# Edits to a minibinder against a GatB/YqeY domain-containing protein

The binder covered a mostly helical surface of a GatB/YqeY domain-containing protein from Hyphomicrobiales, where alanines and larger nonpolar side chains lay among charged residues. The binder itself had 66 residues and presented two helices to this surface.

Target sequence: MNDVVTENAGEAMKAQLRRDLRAAMKRGDKDETAVLRELVAALDNAEAAPLRQERPSVDRHSFSDGSAEGVRRALTQEDVHAVLLGEMKARVESAAEFARLGAEARSIALNAEIRILRRYVQQ

Starting binder sequence: SIIKQVEKAIEEAKEFLKEAEEELEEVKKKGEDGKEREELIRRRIYVWKNFLIMLKELLAELKRRQ

Folding the sequences together gives this model.
Amino acid sequence: MNDVVTENAGEAMKAQLRRDLRAAMKRGDKDETAVLRELVAALDNAEAAPLRQERPSVDRHSFSDGSAEGVRRALTQEDVHAVLLGEMKARVESAAEFARLGAEARSIALNAEIRILRRYVQQ
Amino acid sequence: SIIKQVEKAIEEAKEFLKEAEEELEEVKKKGEDGKEREELIRRRIYVWKNFLIMLKELLAELKRRQ
């Protein structure tokens, strides 16, 4: 009886990322290409991860086969935003650490990656 | 919601900046002995300030869409 209207926000975002990835490759923009590949991977990982990590400790639903088909769960728009913001946060933390260690070029590169990520949070 | 997530990130960035600015003031008391460390702290502050500015711009944009 559960009428779940599932937004396929993860697939929509990956489709956009793959289009932009192809464009970046045509321009020879290796830095953007790498970031966009990482974003697709981050969304794939989020789809494959056990969700809330709630463990029904006594649940013996030994189903399942459905697991071959249901390996990936649909991400909501909120899930997609959380993935993107998490990628930004990880990069600012790394950039600050590299800056603290005097590795300025690495820190600057990470700031550029954050600007790329921002484009997709704004969409 | 994404707005709440961005607001939380803004507050975290502000806390990191406050800590870095306090560390900078401590190191400035060392004069020439702290000069190299002072420079590295300033680079860290620059990173977090840029991030904070970006987050505030992002928040404003997200609110316009509501």

All structures and binding outcomes were predicted by computer, not measured. Each mutant was made from, and compared with, the best design so far, called the incumbent.

## Leu40Arg and Phe51Ala

The first mutant had arginine in place of Leu40, which grazed target Ala99, Arg100 and Gly102, and alanine in place of Phe51, which rested on target Val92 and Ile114. The modelled interaction became much weaker, and no reliable pose emerged. Removing the ring may have left a hydrophobic gap, although the edits were not separated.

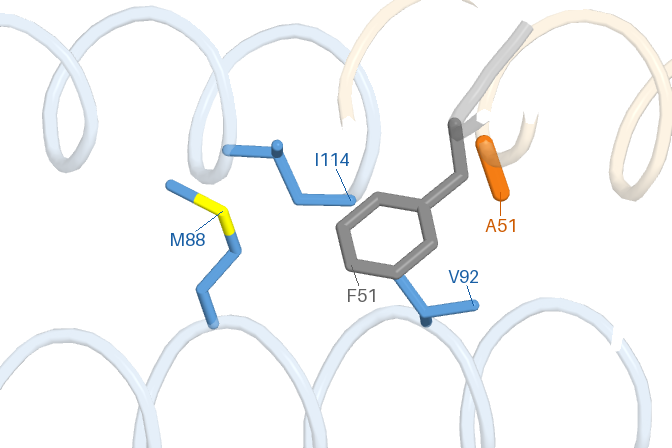
Alanine in place of Phe51 near target Met88, Val92 and Ile114, with the old side chain gray, the new one orange and target residues blue. Each close-up shows one of several predicted models, with close polar atoms joined by dashes; the text follows the consensus of the predictions, so the two can differ.

## Ser1Arg

Arginine was put in place of Ser1, whose backbone hydrogen-bonded to target Glu78. A predicted loss followed. The binder could not be placed with confidence, and the original backbone contact did not explain why the side chain mattered.

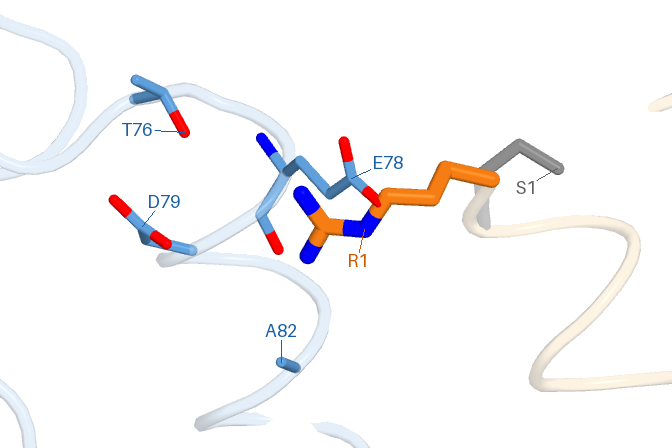
Arginine in place of Ser1, laid onto the incumbent's pose near target Thr76, Glu78, Asp79 and Ala82.

## Glu12Asp and Phe51Leu

This mutant carried aspartate in place of Glu12, the salt-bridge partner of target Lys89, and leucine in place of Phe51, which lay against target Val92 and Ile114. The predicted loss was large. No dependable pose remained, perhaps because one or both smaller side chains fell short of their partners.

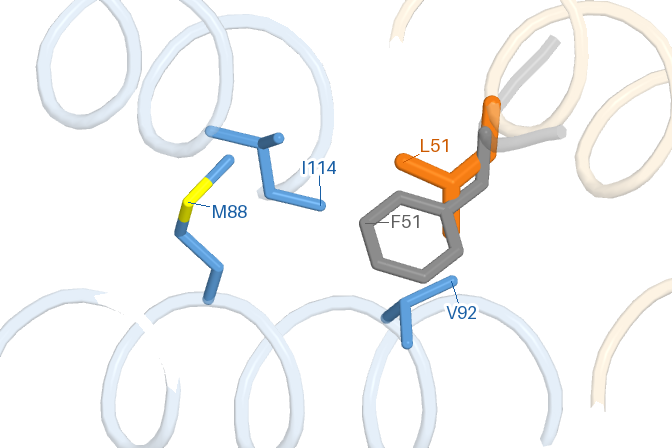
Leucine in place of Phe51, laid onto the incumbent's pose near target Met88, Val92 and Ile114.

## Gln5Leu

Leucine was tried in place of Gln5, which sat against target Ala82. The modelled interaction weakened, and the binder's position became uncertain. This site may prefer a polar side chain.

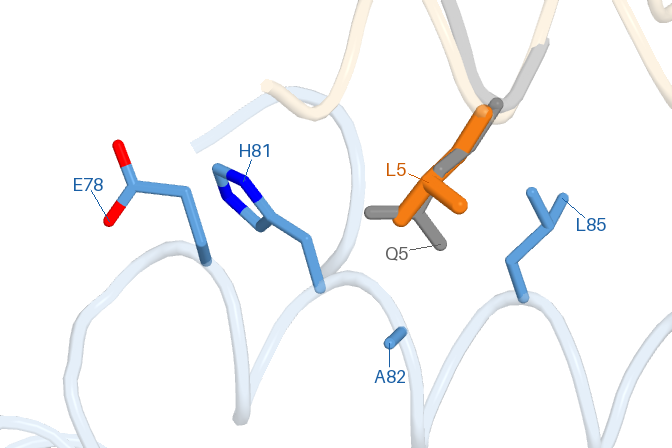
Leucine in place of Gln5 near target Glu78, His81, Ala82 and Leu85.

## Asp33Lys and Leu62His

Lysine went in place of Asp33, a loop residue without lasting target contact, and histidine in place of Leu62, which brushed target Val121. The predicted gain was large, and this mutant replaced the starting design as incumbent.

His62 hydrogen-bonded to the backbone of target Val121, which a leucine side chain cannot do, while Lys33 made no stable contact. Binder Gln5 gained hydrogen bonds to the backbone of target Glu78 and Ala82, and binder Arg37 approached the like-charged target Arg100. The histidine may have secured the end of the second helix, but neither edit was tested alone.

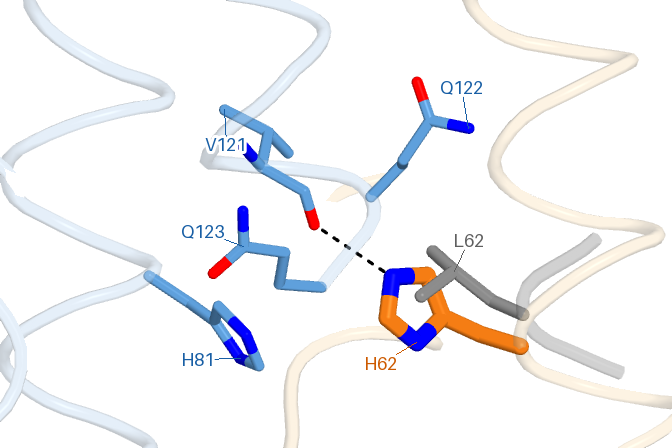
Histidine in place of Leu62 near target His81, Val121, Gln122 and Gln123.

## Arg43Gln and Leu55Ile

Glutamine in place of Arg43, which formed a salt bridge with target Glu104, accompanied isoleucine in place of Leu55, which lightly touched target Leu85. The modelled interaction was far weaker, with no trustworthy pose. Neutral glutamine cannot form a salt bridge, and β-branched isoleucine suits helices less well than leucine, so either could have contributed.

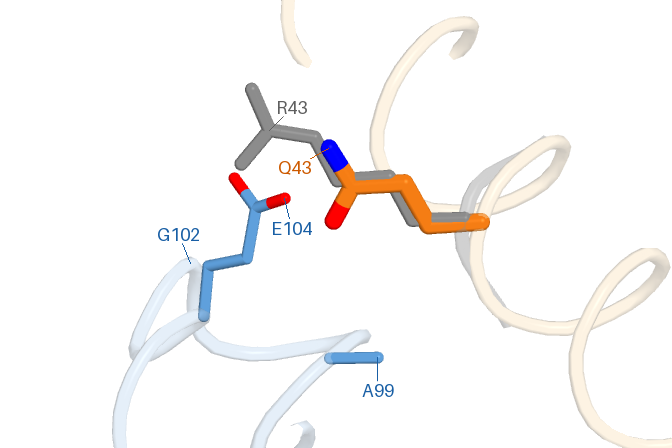
Glutamine in place of Arg43, laid onto the incumbent's pose near target Ala99, Gly102 and Glu104.

## Arg43Lys

Lysine was placed alone in place of Arg43, the partner of target Glu104. The result was a predicted loss. The salt bridge survived, and binder Arg37 no longer lay close to target Arg100, so the contacts did not account for the decline. Positive charge alone was apparently not enough.

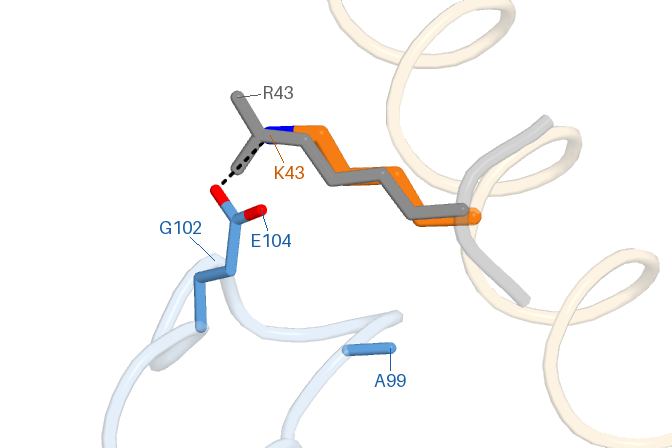
Lysine in place of Arg43 near target Ala99, Gly102 and Glu104.

## Val6Leu

On the first helix, leucine went in place of Val6, which scarcely reached target Leu85. The modelled interaction grew much stronger, making this mutant the incumbent.

Leu6 packed against target Leu85, as binder Gln5 now did, and binder Leu40 settled against target Gly102. The extra carbon probably let the side chain close a gap between nonpolar surfaces.

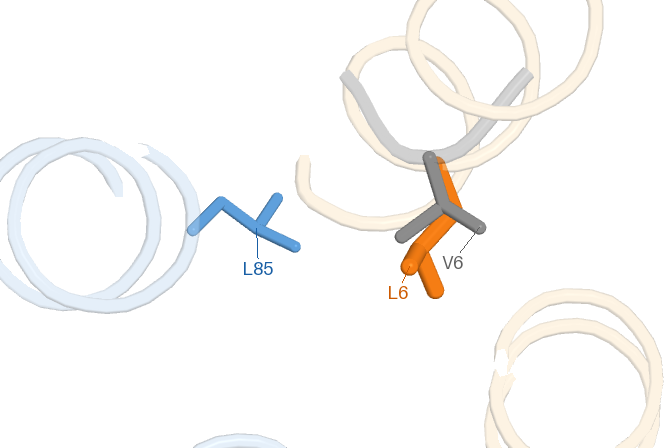
Leucine in place of Val6 beside target Leu85.

## Glu12Asp and Phe51Leu with Leu6 present

Aspartate in place of Glu12 and leucine in place of Phe51 were applied to the new incumbent. Here Glu12 paired with target Lys89, and Phe51 covered target Met88, Val92 and Ile114. Again the predicted loss was large and the pose unresolved. The intervening gains evidently could not compensate for this pair.

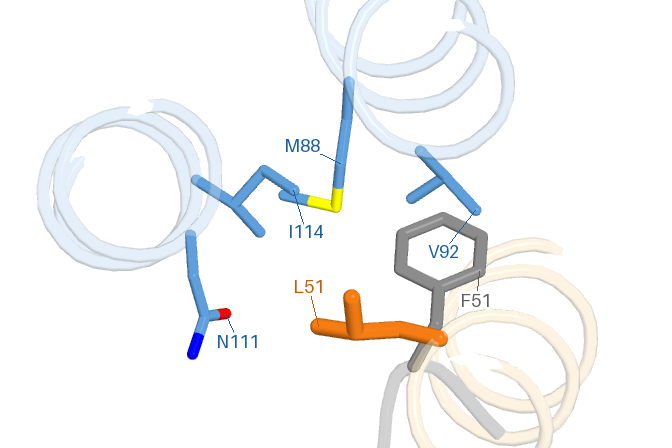
Leucine in place of Phe51 near target Met88, Val92, Asn111 and Ile114.

## Leu6Phe and Glu12Thr

This mutant had phenylalanine in place of Leu6, which lay on target Leu85, and threonine in place of Glu12, which paired with target Lys89. The modelled interaction weakened sharply.

In a shifted pose, Phe6 still met target Leu85, while Thr12 rested on target Glu93 and the salt bridge was gone. Binder Ile2 reached target Ala82, and binder Phe16 reached target Ala96 and Ala99, but binder Ser1 and Gln5 lost their hydrogen bonds. The bulkier ring, the missing charge or both may have displaced the helix.

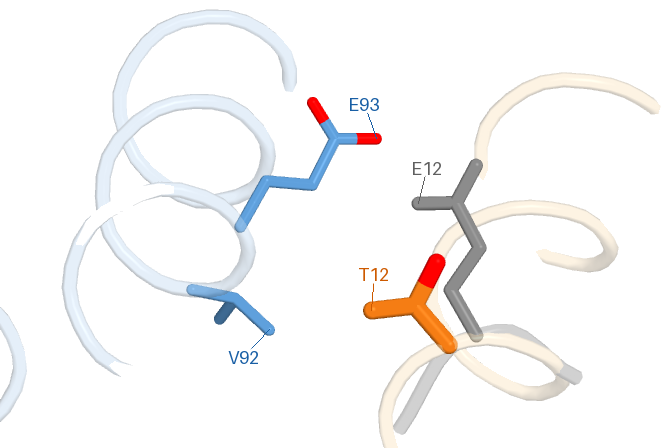
Threonine in place of Glu12 near target Val92 and Glu93, with the old binder laid onto the new pose.

## Ile2Leu and Leu55Ile

Leucine was put in place of Ile2, which leaned on target His81, and isoleucine in place of Leu55, which grazed target Leu85. A large predicted loss resulted.

Both contacts persisted, but binder Phe51 parted from target Ile114, and binder His62 lost its bond to target Val121. Branching at position 55 may have disturbed the helix carrying both binder residues, though that edit was not isolated.

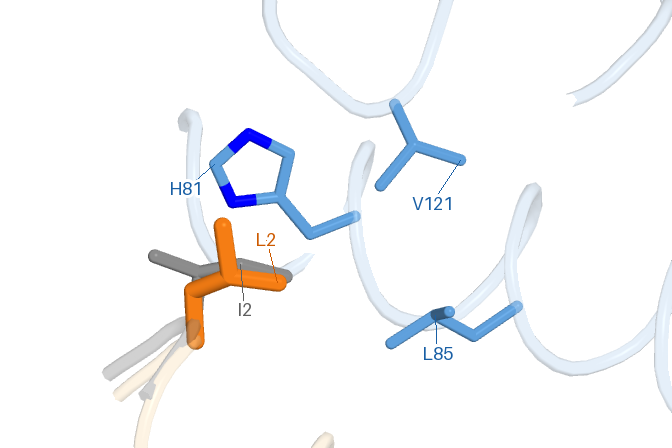
Leucine in place of Ile2 near target His81, Leu85 and Val121.

## Leu55Pro and Arg65Val

Proline in place of Leu55, which skimmed target Leu85, came with valine in place of Arg65, which hydrogen-bonded to the backbone of target Gln122. The modelled interaction was much weaker and the placement unreliable. Proline probably disrupted the helix, and valine's side chain could not have supplied the hydrogen bond; their shares were unknown.

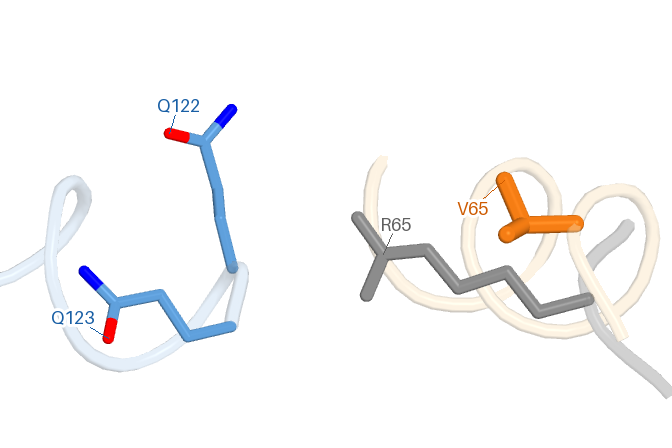
Valine in place of Arg65, laid onto the incumbent's pose near target Gln122 and Gln123.

## Arg44Ala and Tyr46Ala

Alanine went in place of both Arg44 and Tyr46. Arg44 had lain against target Ala96 and the like-charged Arg100, whereas Tyr46 had no persistent target contact. The pair gave a predicted gain, and the mutant became the incumbent.

Ala44 kept both packing contacts, and Ala46 stayed off the interface. Binder Glu23 formed a salt bridge with target Arg100, and binder Phe16 met target Glu93. Relief of charge repulsion was a plausible cause, although a contribution from position 46 could not be excluded.

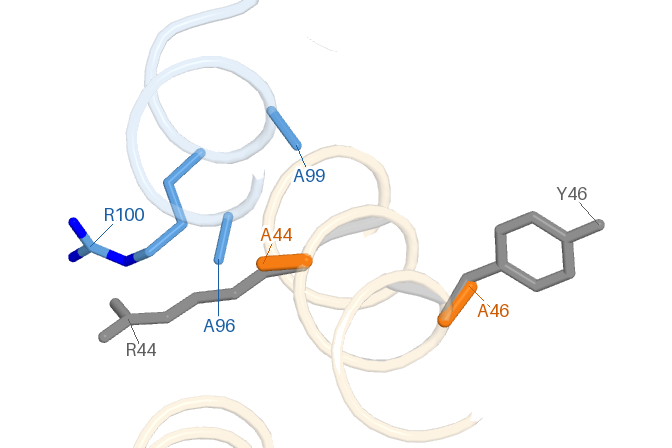
Alanine in place of Arg44 and of Tyr46, with target Ala96, Ala99 and Arg100.

## Phe16Lys

Lysine was tried in place of Phe16, which rested on target Glu93. The modelled interaction was essentially unchanged, and the incumbent stayed. Lys16 only brushed that glutamate and formed no salt bridge, suggesting that the ring's packing was dispensable.

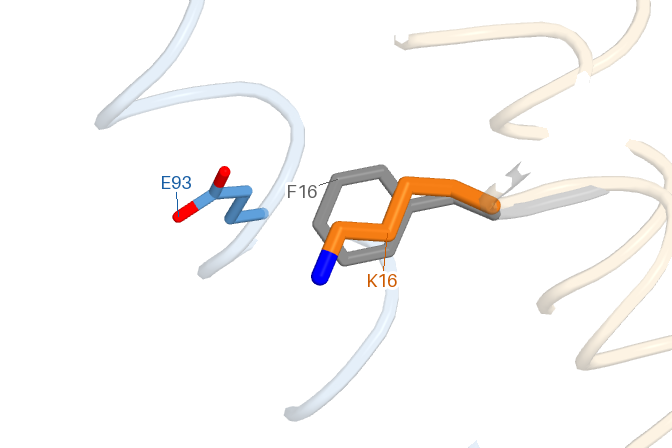
Lysine in place of Phe16 beside target Glu93.

## Phe16Lys and Val47Ile

Lysine in place of Phe16, the neighbor of target Glu93, was combined with isoleucine in place of Val47, which covered target Ala95 and Ala96. Neither gain nor loss was predicted, and the edits were dropped. Lys16 again made only light contact, while Ile47 covered the same alanines, so its extra carbon appeared to add little.

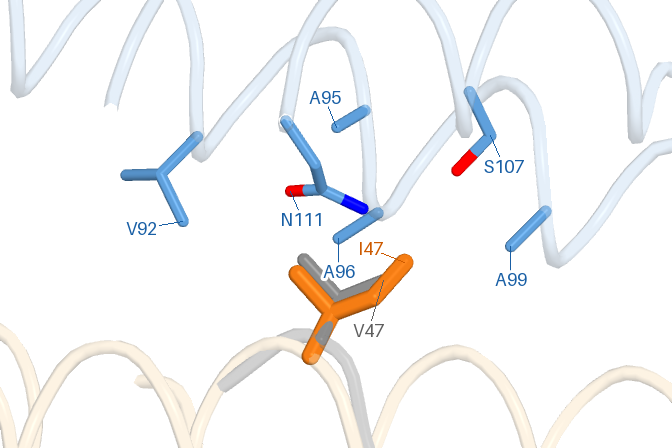
Isoleucine in place of Val47 near target residues including Val92, Ala95 and Ala96.

## Gln5Asp

Aspartate went in place of Gln5, which hydrogen-bonded to the backbone of target Glu78 and Ala82 and packed against target Ala82 and Leu85. The modelled interaction held level, so Gln5 was retained. Asp5 merely grazed these residues, and binder Ser1 lost its bond to target Glu78. The contacts did not explain this tolerance, though aspartate, unlike the earlier leucine, kept the site polar.

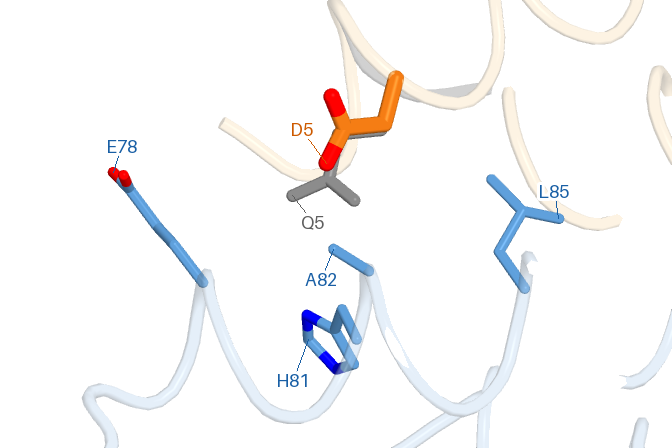
Aspartate in place of Gln5 near target Glu78, His81, Ala82 and Leu85.

## Ala44Glu

Glutamate was put in place of Ala44, which touched target Ala96 and Arg100. Predicted binding was about the same, and alanine remained. Glu44 kept both contacts and added a salt bridge to target Arg100, whose benefit may have been offset by the cost of stripping water from the charges.

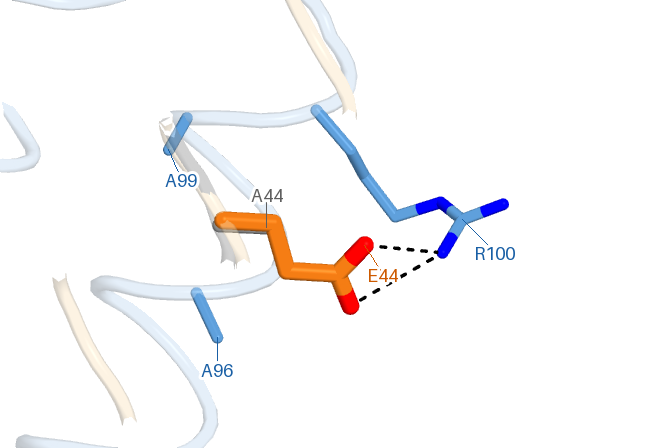
Glutamate in place of Ala44 near target Ala96, Ala99 and Arg100.

## Ile2Arg and Leu40Arg

Arginine went in place of both Ile2, which lay on target His81, and Leu40, which lay on target Arg100 and Gly102. The modelled interaction hardly changed, and the incumbent stood.

Arg2 packed against target Glu78 and His81 and hydrogen-bonded to the backbone of target Gln123, while Arg40 added target Leu101 to its contacts. Binder Gln5 and Leu6 gained contacts with target His81, but binder Gln5, Phe16 and Phe51 each lost some packing. These changes may have cancelled out.

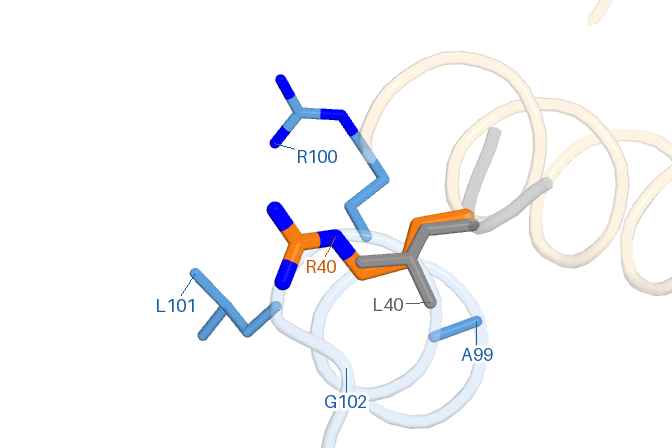
Arginine in place of Leu40 near target Ala99, Arg100, Leu101 and Gly102.

## The final design and the target's preferences

The best design was the incumbent carrying Leu6, Lys33, Ala44, Ala46 and His62. Its modelled interaction was far stronger than that of the start, and its interface was confidently predicted.

Final binder sequence: SIIKQLEKAIEEAKEFLKEAEEELEEVKKKGEKGKEREELIRRAIAVWKNFLIMLKELLAEHKRRQ

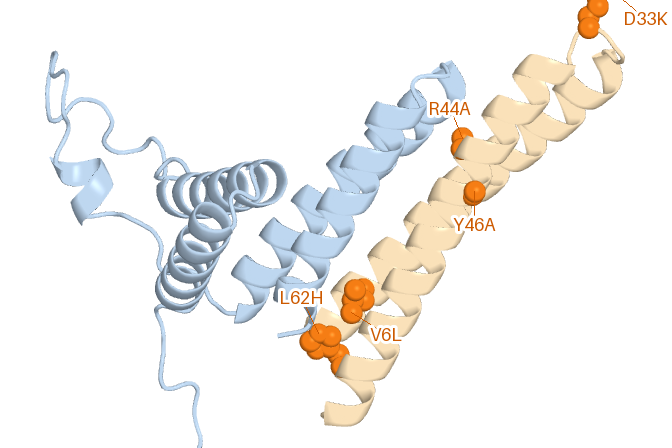
The final complex, with the target pale blue, the binder pale orange and side chains that differ from the start as orange spheres.

The predictions favored a nonpolar center, with binder Leu6 on target Leu85 and binder Phe51 on target Met88, Val92 and Ile114. Binder Val47 and the unedited Trp48, Met54 and Leu58 extended this packing. Around it, they favored binder Arg43 opposite target Glu104, binder Glu12 opposite target Lys89, and binder His62 and Arg65 bonding to the target's C-terminal backbone. Alanine or glutamate suited position 44, and a polar residue suited position 5. The evidence for positions 12, 51, 62 and 65 came only from paired edits.

The predictions disfavored arginine at binder position 1, leucine at 5 and lysine at 43. With less certainty, because other edits accompanied them, they also argued against a smaller residue at 12 or 51, phenylalanine at 6, isoleucine or proline at 55, and a positive charge at 44 beside target Arg100.